The target was a Cupin 2 conserved barrel domain protein from Pseudomonadota.

Target sequence: MHRDEFLAALSSEGFNEVVTVTREPNVALDLHAHPFEAKALILEGNLTIRTGRTDDDARTYSAGDVFHLAANIEHSEQYGPEGVSYLVGRK

Starting antibody Fv, numbered sequentially along each chain: VH: QVQLVQSGAEVKKPGASVKVSCKASGYNFIIGAIHWVRQAPGQGLEWMGEIYPQTGHTNYNEKFNTRVTMTRDTSTSTVYMELSSLRSEDTAVYYCVLNKDGPDEPPTTYWGQGTTVTVSS VL: DIQLTQSPSFLSASVGDRVTITCSASTSIHIIEWYQQKPGKAPKLLIYTNSILQSGVPSRFSGSGSGTEFTLTISSLQPEDFATYYCHQRRLGLHTFGQGTKLEIK

Predicted structure:
């Protein structure tokens, strides 16, 4: 998905706050949750999100991929060997 | 409130080294990268590199890669930029910069007050 | 390396004018920021993520563009807007500033 297409989708779906996130290589963020719904477009690098306790619950997102997390969903994050940057809308 | 306080002005001779410190406060120091940006008199902004305080991971502008070293001390919430083999064209104001970005709040930036480094014979 | 070229490098305009500054990238980039720098001061972030105003920035400032071409627009120039403006790109591990656009008020 291209940036402009993604931003238009965010606007139409009521995601009013858009931020940029950049993370260093090979770091993990332990299990946590957010009180907001998040929808994100990966710009560079990759990010693995785990929403459960098994490897089948893990998904890796690369440039052009979109991920979507409902509010209060517990997850962990693993940043790839080049780091990751992404745009995220919140509501 | 977030503050970046840099060490004082330096006067150096060509061939020497300089080490500028940047003490951070008012946020969780290990979150986010600290960048170094310089500005020669009457010139534009030049990105020198970055350090991630949590891991010590660095990325350097290729122009400085053989001469710059960035380090941090998490116990004092301080980052350092050392530039070696100084030349007259290294005369500039050196800034440390925090790009505070993350999924929880809008991005913002904080700039240190700048450190003037003068290289003259 | 990624180069950012700003146009014009120097601009003289009157209070009330609409001003547009362009930033051209040597390759496609995702994220551009715009900074304002007044003499003797550190730069101030105006626009992040291509088009989003930083908190406290007047609504007369706007950003647009994608790919290799980006613009900063001031819709009605005010006396306090004379400054040098920089575009900045944030590729992983490699940041670049444009050479700057010095805006003077007539």

All structures and outcomes here were predicted computationally, and none was checked by experiment.

The first mutant was heavy Pro103Glu/light Tyr48Phe. The proline, in CDR-H3, lay against target Val21 and hydrogen-bonded through its backbone to Arg90; the framework tyrosine grazed target Val18. Modeling suggested that the binder retained its affinity, and the starting design remained the baseline. The glutamate kept the backbone bond but sat near the like-charged target Glu77, while phenylalanine made the same faint contact as tyrosine.

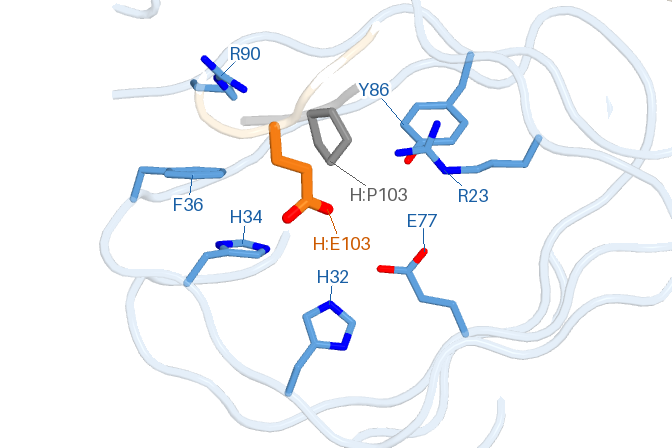
Heavy Pro103Glu near target Glu77 and Arg90, with the old side chain gray, the new one orange and target residues blue. In every panel, a dashed line is a polar contact in that particular model; the text counts only contacts that most of the models share.

Heavy Tyr52Asn/light Asn50Gln changed a CDR-H2 residue resting on target Glu24 and a CDR-L2 residue resting on target Arg3. With these mutations, binding was likely to be far poorer. No reliable pose emerged, so contacts could not explain the loss.

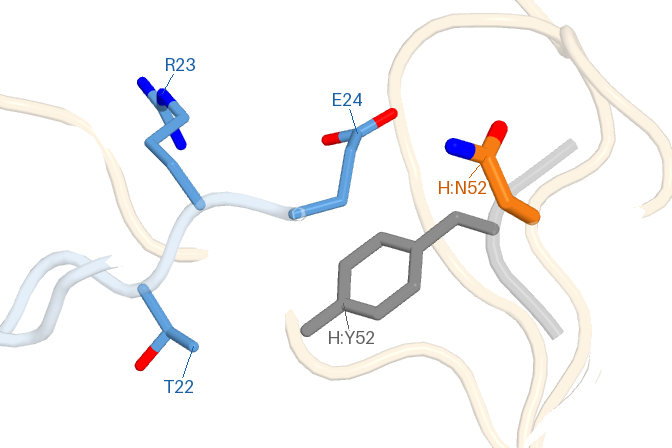
Heavy Tyr52Asn, overlaid on the baseline pose, beside target Thr22, Arg23 and Glu24.

Heavy Ile31Lys/light Gly93Lys altered CDR-H1 and CDR-L3 positions that had no steady target contact. So edited, the binder was predicted to bind far more strongly, and it became the baseline. Light Lys93 formed a salt bridge with target Glu82, while heavy Lys31 still lacked a steady partner. Heavy Asp101 also engaged target Val21, Thr22 and Arg23. The bridge was a plausible cause, though neither mutation was tried alone.

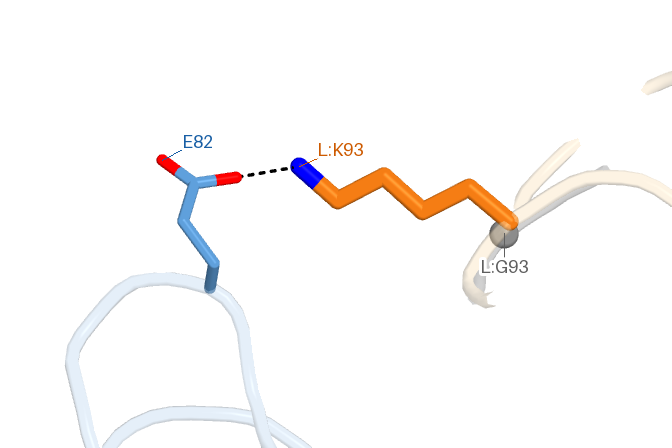
Light Gly93Lys beside target Glu82.

In heavy Gly102Ser/light Leu92Val, the CDR-H3 glycine had skimmed target Val19, Val21 and Arg23. The CDR-L3 leucine had covered target Glu44, Gly83 and Val84, with a backbone hydrogen bond to Glu44. The pair was predicted to weaken binding greatly. Valine held target Glu44 but traded Gly83 and Val84 for Ser85, and heavy Asp104 left target Phe36. Valine's shorter reach or the loss of glycine's flexibility may have been responsible.

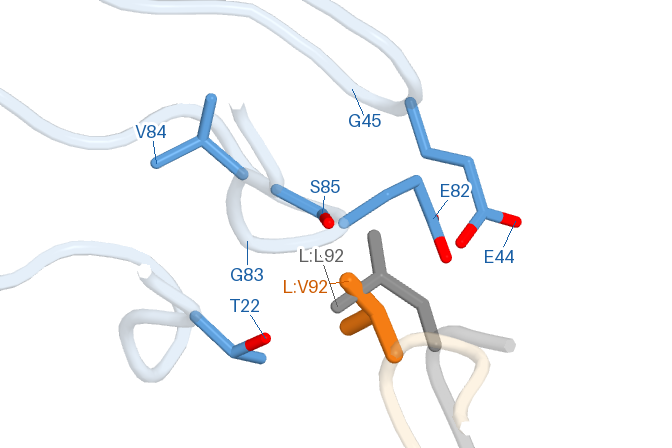
Light Leu92Val among target Glu44, Gly83, Val84 and Ser85.

Heavy Gly32Phe/Tyr52Trp enlarged a CDR-H1 glycine without steady contacts and the tyrosine on target Glu24. In summary, this was a predicted improvement, and both mutations entered the baseline. Tryptophan spread across target Thr22, Arg23 and Glu24, whereas phenylalanine only brushed Arg23. The broader indole ring probably buried more surface, although its contribution was not isolated.

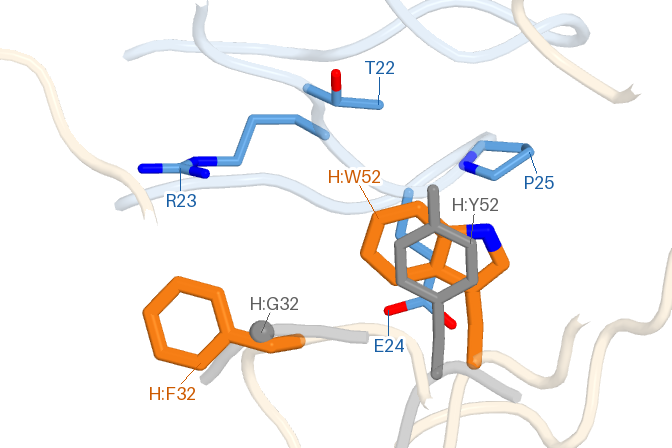
Heavy Gly32Phe/Tyr52Trp along target Thr22 to Pro25.

Heavy Pro103Glu/light His30Gln replaced the proline, now against target Val88, and a CDR-L1 histidine against target Leu43. Modeling indicated that the binder lost affinity. Glutamate hydrogen-bonded to target His34 and Tyr86, and glutamine to target Arg3 and Leu43. Repulsion from target Glu77 may have offset these bonds, but the same glutamate had been tolerated earlier, leaving the cause uncertain.

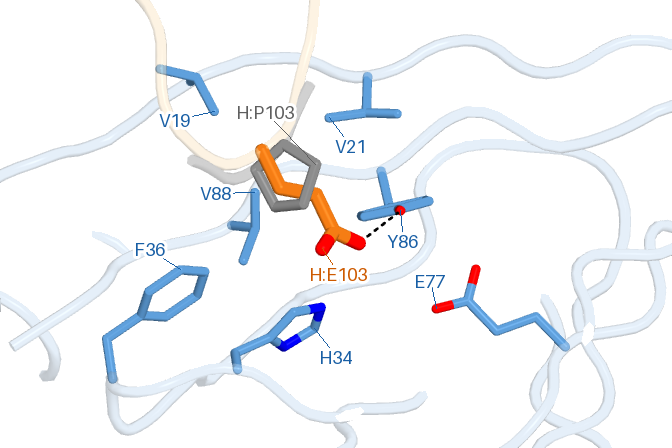
Heavy Pro103Glu among target His34, Glu77, Tyr86 and Val88.

Light His30Ile/Leu92Tyr changed the histidine on target Leu43 and the leucine, which now covered target Glu44, Val84 and Ser85. Binding was expected to be much poorer with this pair. Isoleucine kept target Leu43 and added Arg3, but tyrosine lay against target Thr22, Pro25, Glu82 and Gly83, suggesting that its ring did not fit the leucine's site.

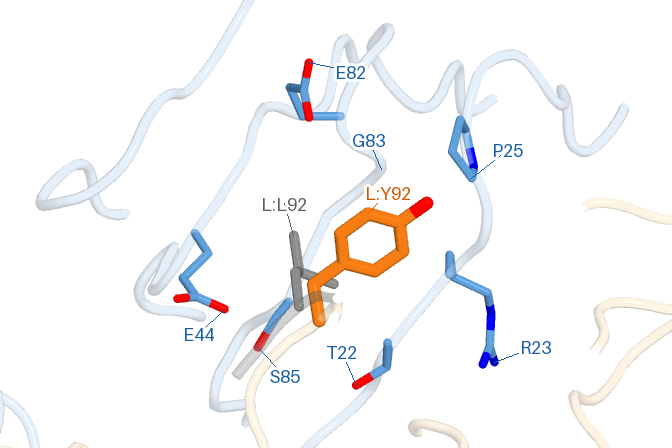
Light Leu92Tyr near target Thr22, Pro25, Glu44 and Glu82.

Heavy Ile30Arg/light Leu92Ile altered a CDR-H1 residue grazing target Glu24 and that same leucine. Edited this way, the binder was predicted to bind about as strongly, and the baseline stood. Arginine remained peripheral. Isoleucine kept the backbone bond to target Glu44 and covered Glu44, Gly83 and Val84, so an aliphatic side chain of leucine's size seemed acceptable.

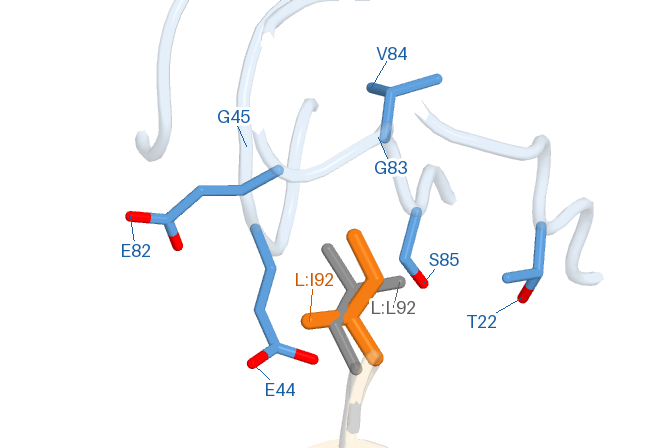
Light Leu92Ile beside target Glu44, Gly83 and Val84.

In heavy Pro106Leu/light Arg91Thr, the CDR-H3 proline had scarcely reached target Val19, and the CDR-L3 arginine had leaned on target Glu44. The mutations had essentially no effect on computed binding and were not kept. Leucine reached target Glu17 and threonine held Glu44, but heavy Asp101 lost its salt bridge to target Arg23. Gains and losses may have cancelled.

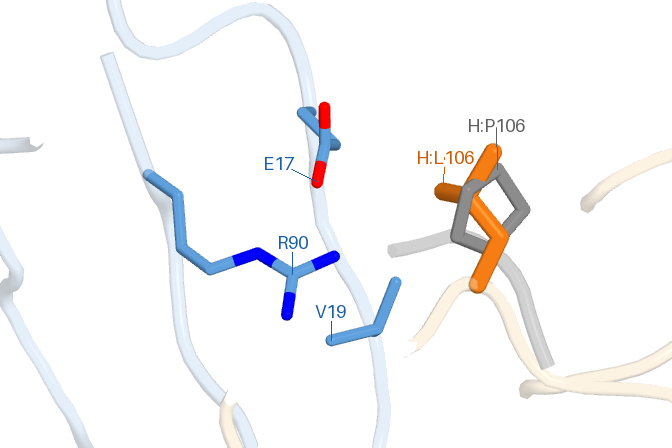
Heavy Pro106Leu near target Glu17, Val19 and Arg90.

Heavy Trp52Arg/light Leu92Asn put polar side chains in place of the ring over target Thr22 to Glu24 and the leucine over target Glu44, Val84 and Ser85. The prediction amounted to a large setback. The complex could not be placed with confidence, so blaming lost hydrophobic packing remained an inference.

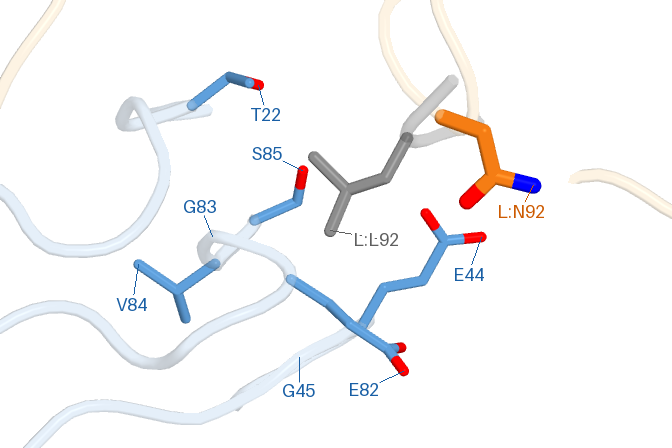
Light Leu92Asn with target Glu44, Val84 and Ser85.

Heavy Trp52Phe/Gly102Pro changed that tryptophan and the glycine skimming target Val19, Val21 and Arg23. Modeling suggested that the binder lost much of its affinity. Phenylalanine reached only target Glu24, heavy Thr55 lost its hydrogen bond to that residue, and proline added no contact. Either the smaller ring or a stiffer CDR-H3 could have contributed.

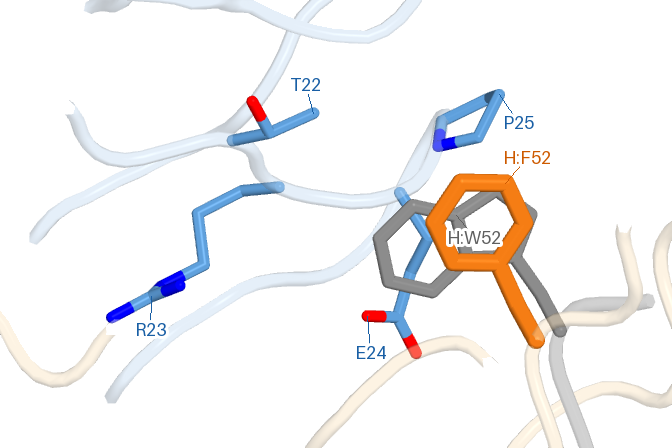
Heavy Trp52Phe beside target Thr22, Arg23 and Glu24.

Light Asn50Lys/Ile52Phe changed CDR-L2, where asparagine rested on target Arg3 and isoleucine brushed Val18. With both mutations made, binding was likely to be comparable, and the baseline was unchanged. Phenylalanine settled against target Glu17 and Val18, while lysine brought a positive charge close to Arg3. Repulsion perhaps balanced the added packing.

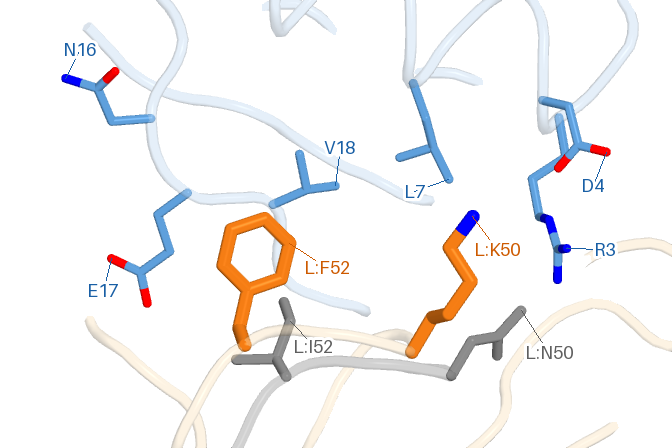
Light Asn50Lys/Ile52Phe near target Arg3, Glu17 and Val18.

Light His30Leu/Leu92Lys again replaced the histidine on target Leu43 and the leucine on target Glu44, Val84 and Ser85. This mutant was expected to bind far less strongly. The new leucine met target Arg3 instead of Leu43, lysine retained only Glu44, and light Ile31 lost target Thr20 and Leu43. Thinner hydrophobic packing across the light chain was the likely cost.

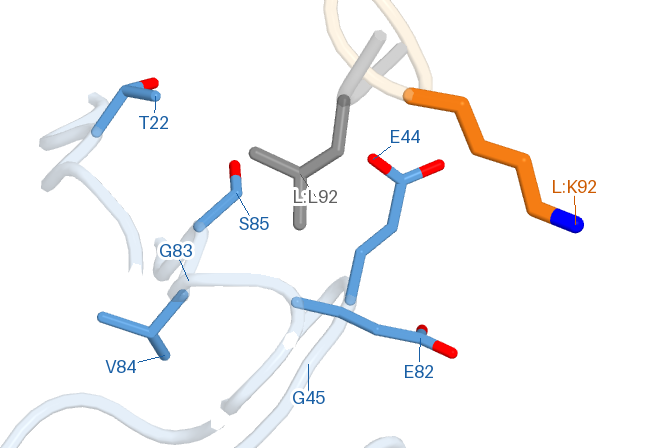
Light Leu92Lys among target Glu44, Val84 and Ser85.

Heavy Trp52Asn/light Ile31Phe exchanged the ring over target Thr22 to Glu24 and a CDR-L1 isoleucine touching target Thr20 and Leu43. The mutations sharply weakened predicted binding. With no dependable pose, loss of the tryptophan's surface could not be distinguished from possible crowding by phenylalanine.

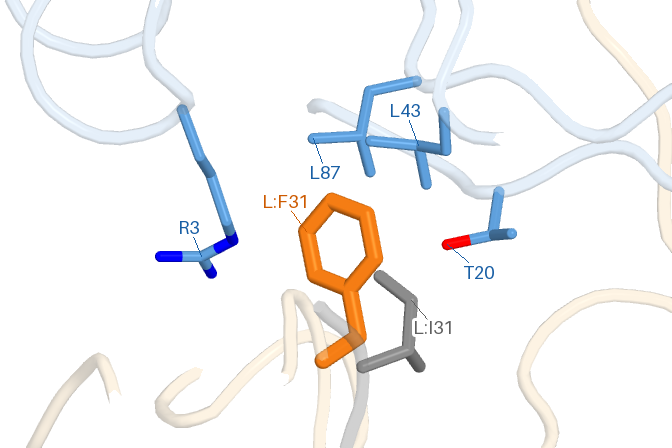
Light Ile31Phe, overlaid on the baseline pose, near target Thr20, Leu43 and Leu87.

Heavy Thr55Tyr/Gly102Trp enlarged the CDR-H2 threonine hydrogen-bonded to target Glu24 and the glycine beside target Val19, Val21 and Arg23. Overall, the computed result was a major setback. Tyrosine gave up the hydrogen bond and lay on target Val27, while tryptophan met Arg23. The new packing apparently could not repay the lost bond or the glycine's conformational freedom.

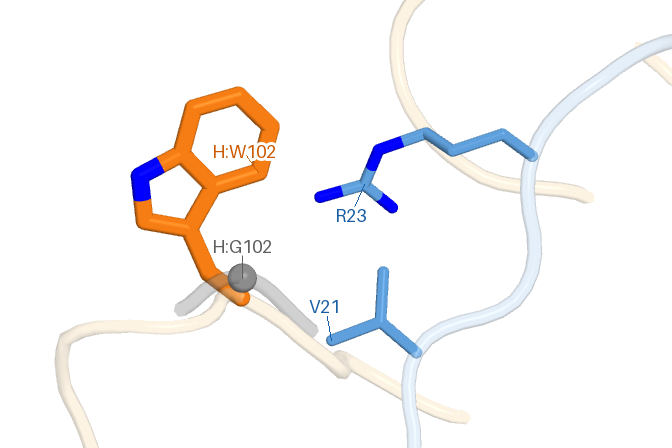
Heavy Gly102Trp beside target Val21 and Arg23.

Heavy Gly102Pro/light Thr49Gly replaced the same glycine and a CDR-L2 threonine hydrogen-bonded to target Thr20. Modeling pointed to a large loss of affinity. Proline only grazed target Arg23 and Arg90, the threonine's bond disappeared, and light Ile31 also left target Thr20. Every mutant lacking heavy Gly102 had fared badly, suggesting that the loop needed glycine, though each carried a second mutation.

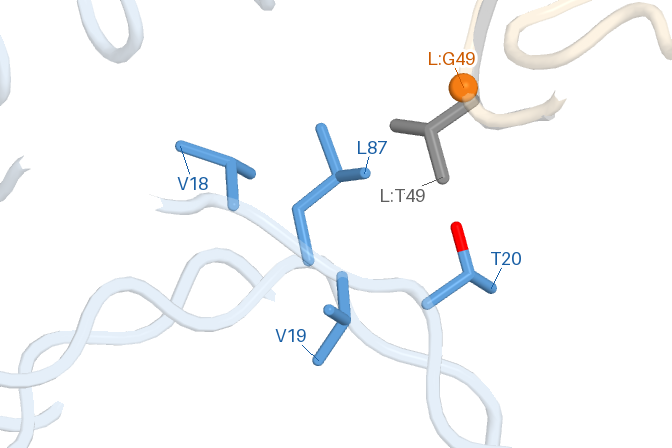
Light Thr49Gly near target Val18, Val19 and Thr20.

In heavy Asp101Asn/light Ile31Val, the CDR-H3 aspartate had touched target Val21, hydrogen-bonded to Thr22 and Arg23, and formed a salt bridge with Arg23. The isoleucine had touched target Thr20 and Leu43. With these changes, binding was likely to be poorer. Asparagine kept only the bond to the target Thr22 backbone, and valine made only glancing contacts. Losing the negative charge was a plausible reason.

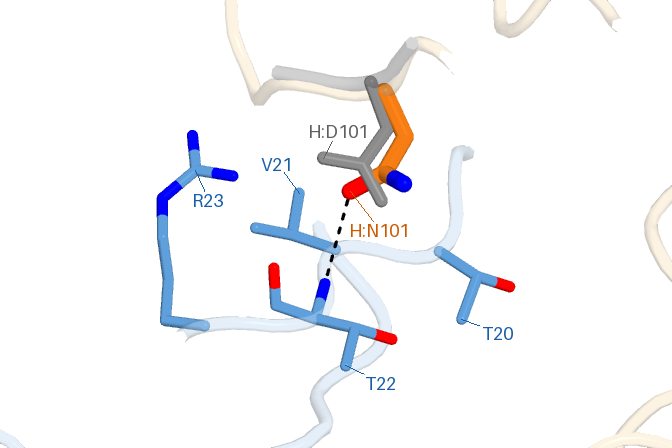
Heavy Asp101Asn along target Thr20 to Arg23.

Light Ile31Val/Asn50Asp shortened the isoleucine on target Thr20 and Leu43 and replaced the asparagine on target Arg3. So edited, the binder was predicted to bind more strongly, and it became the baseline. Aspartate formed a salt bridge with target Arg3, valine met Leu87, and heavy Pro103 gained contacts with target Phe36 and Arg90. Because the valine had also appeared in the preceding mutant, the new charge pair seemed the likelier cause, though it was not tested alone.

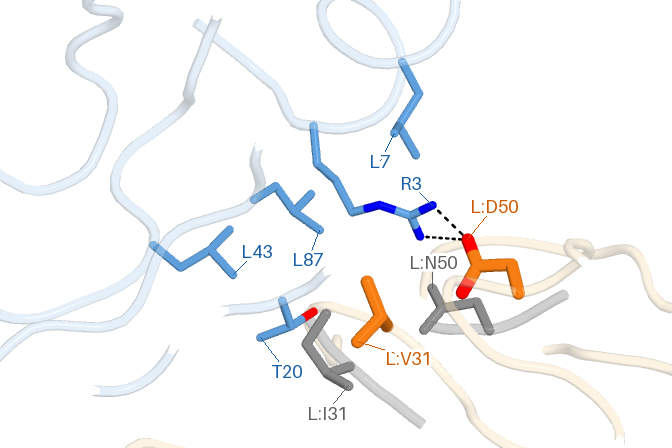
Light Ile31Val/Asn50Asp near target Arg3, Thr20, Leu43 and Leu87.

The best design carried heavy Ile31Lys/Gly32Phe/Tyr52Trp and light Ile31Val/Asn50Asp/Gly93Lys. It was predicted to bind far better than the starting Fv, with a confidently modeled interface.

Final sequence: VH: QVQLVQSGAEVKKPGASVKVSCKASGYNFIKFAIHWVRQAPGQGLEWMGEIWPQTGHTNYNEKFNTRVTMTRDTSTSTVYMELSSLRSEDTAVYYCVLNKDGPDEPPTTYWGQGTTVTVSS VL: DIQLTQSPSFLSASVGDRVTITCSASTSIHVIEWYQQKPGKAPKLLIYTDSILQSGVPSRFSGSGSGTEFTLTISSLQPEDFATYYCHQRRLKLHTFGQGTKLEIK

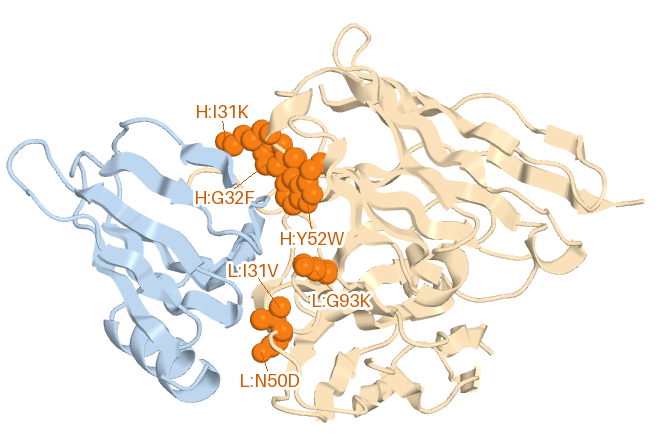
The whole final complex, with the target pale blue, the binder pale orange and side chains that differ from the start as orange spheres.

On the heavy chain, the predictions favored a broad aromatic ring at position 52 over target Thr22 to Glu24, an aspartate at 101 facing target Arg23, and glycine at 102. On the light chain, they favored leucine or isoleucine at 92 against target Glu44 and Val84, a compact aliphatic residue at 31, and complementary charges, with Asp50 facing target Arg3 and Lys93 facing target Glu82. Heavy Thr55, light His30 and light Thr49 also appeared worth keeping, whereas heavy 30 and 106 and light 48, 52 and 91 tolerated the substitutions tried.

Because mutations always came in pairs, these preferences remained inferences. The predictions argued most consistently against shrinking heavy Trp52, replacing heavy Gly102, or putting a shorter, aromatic, polar or charged side chain at light 92.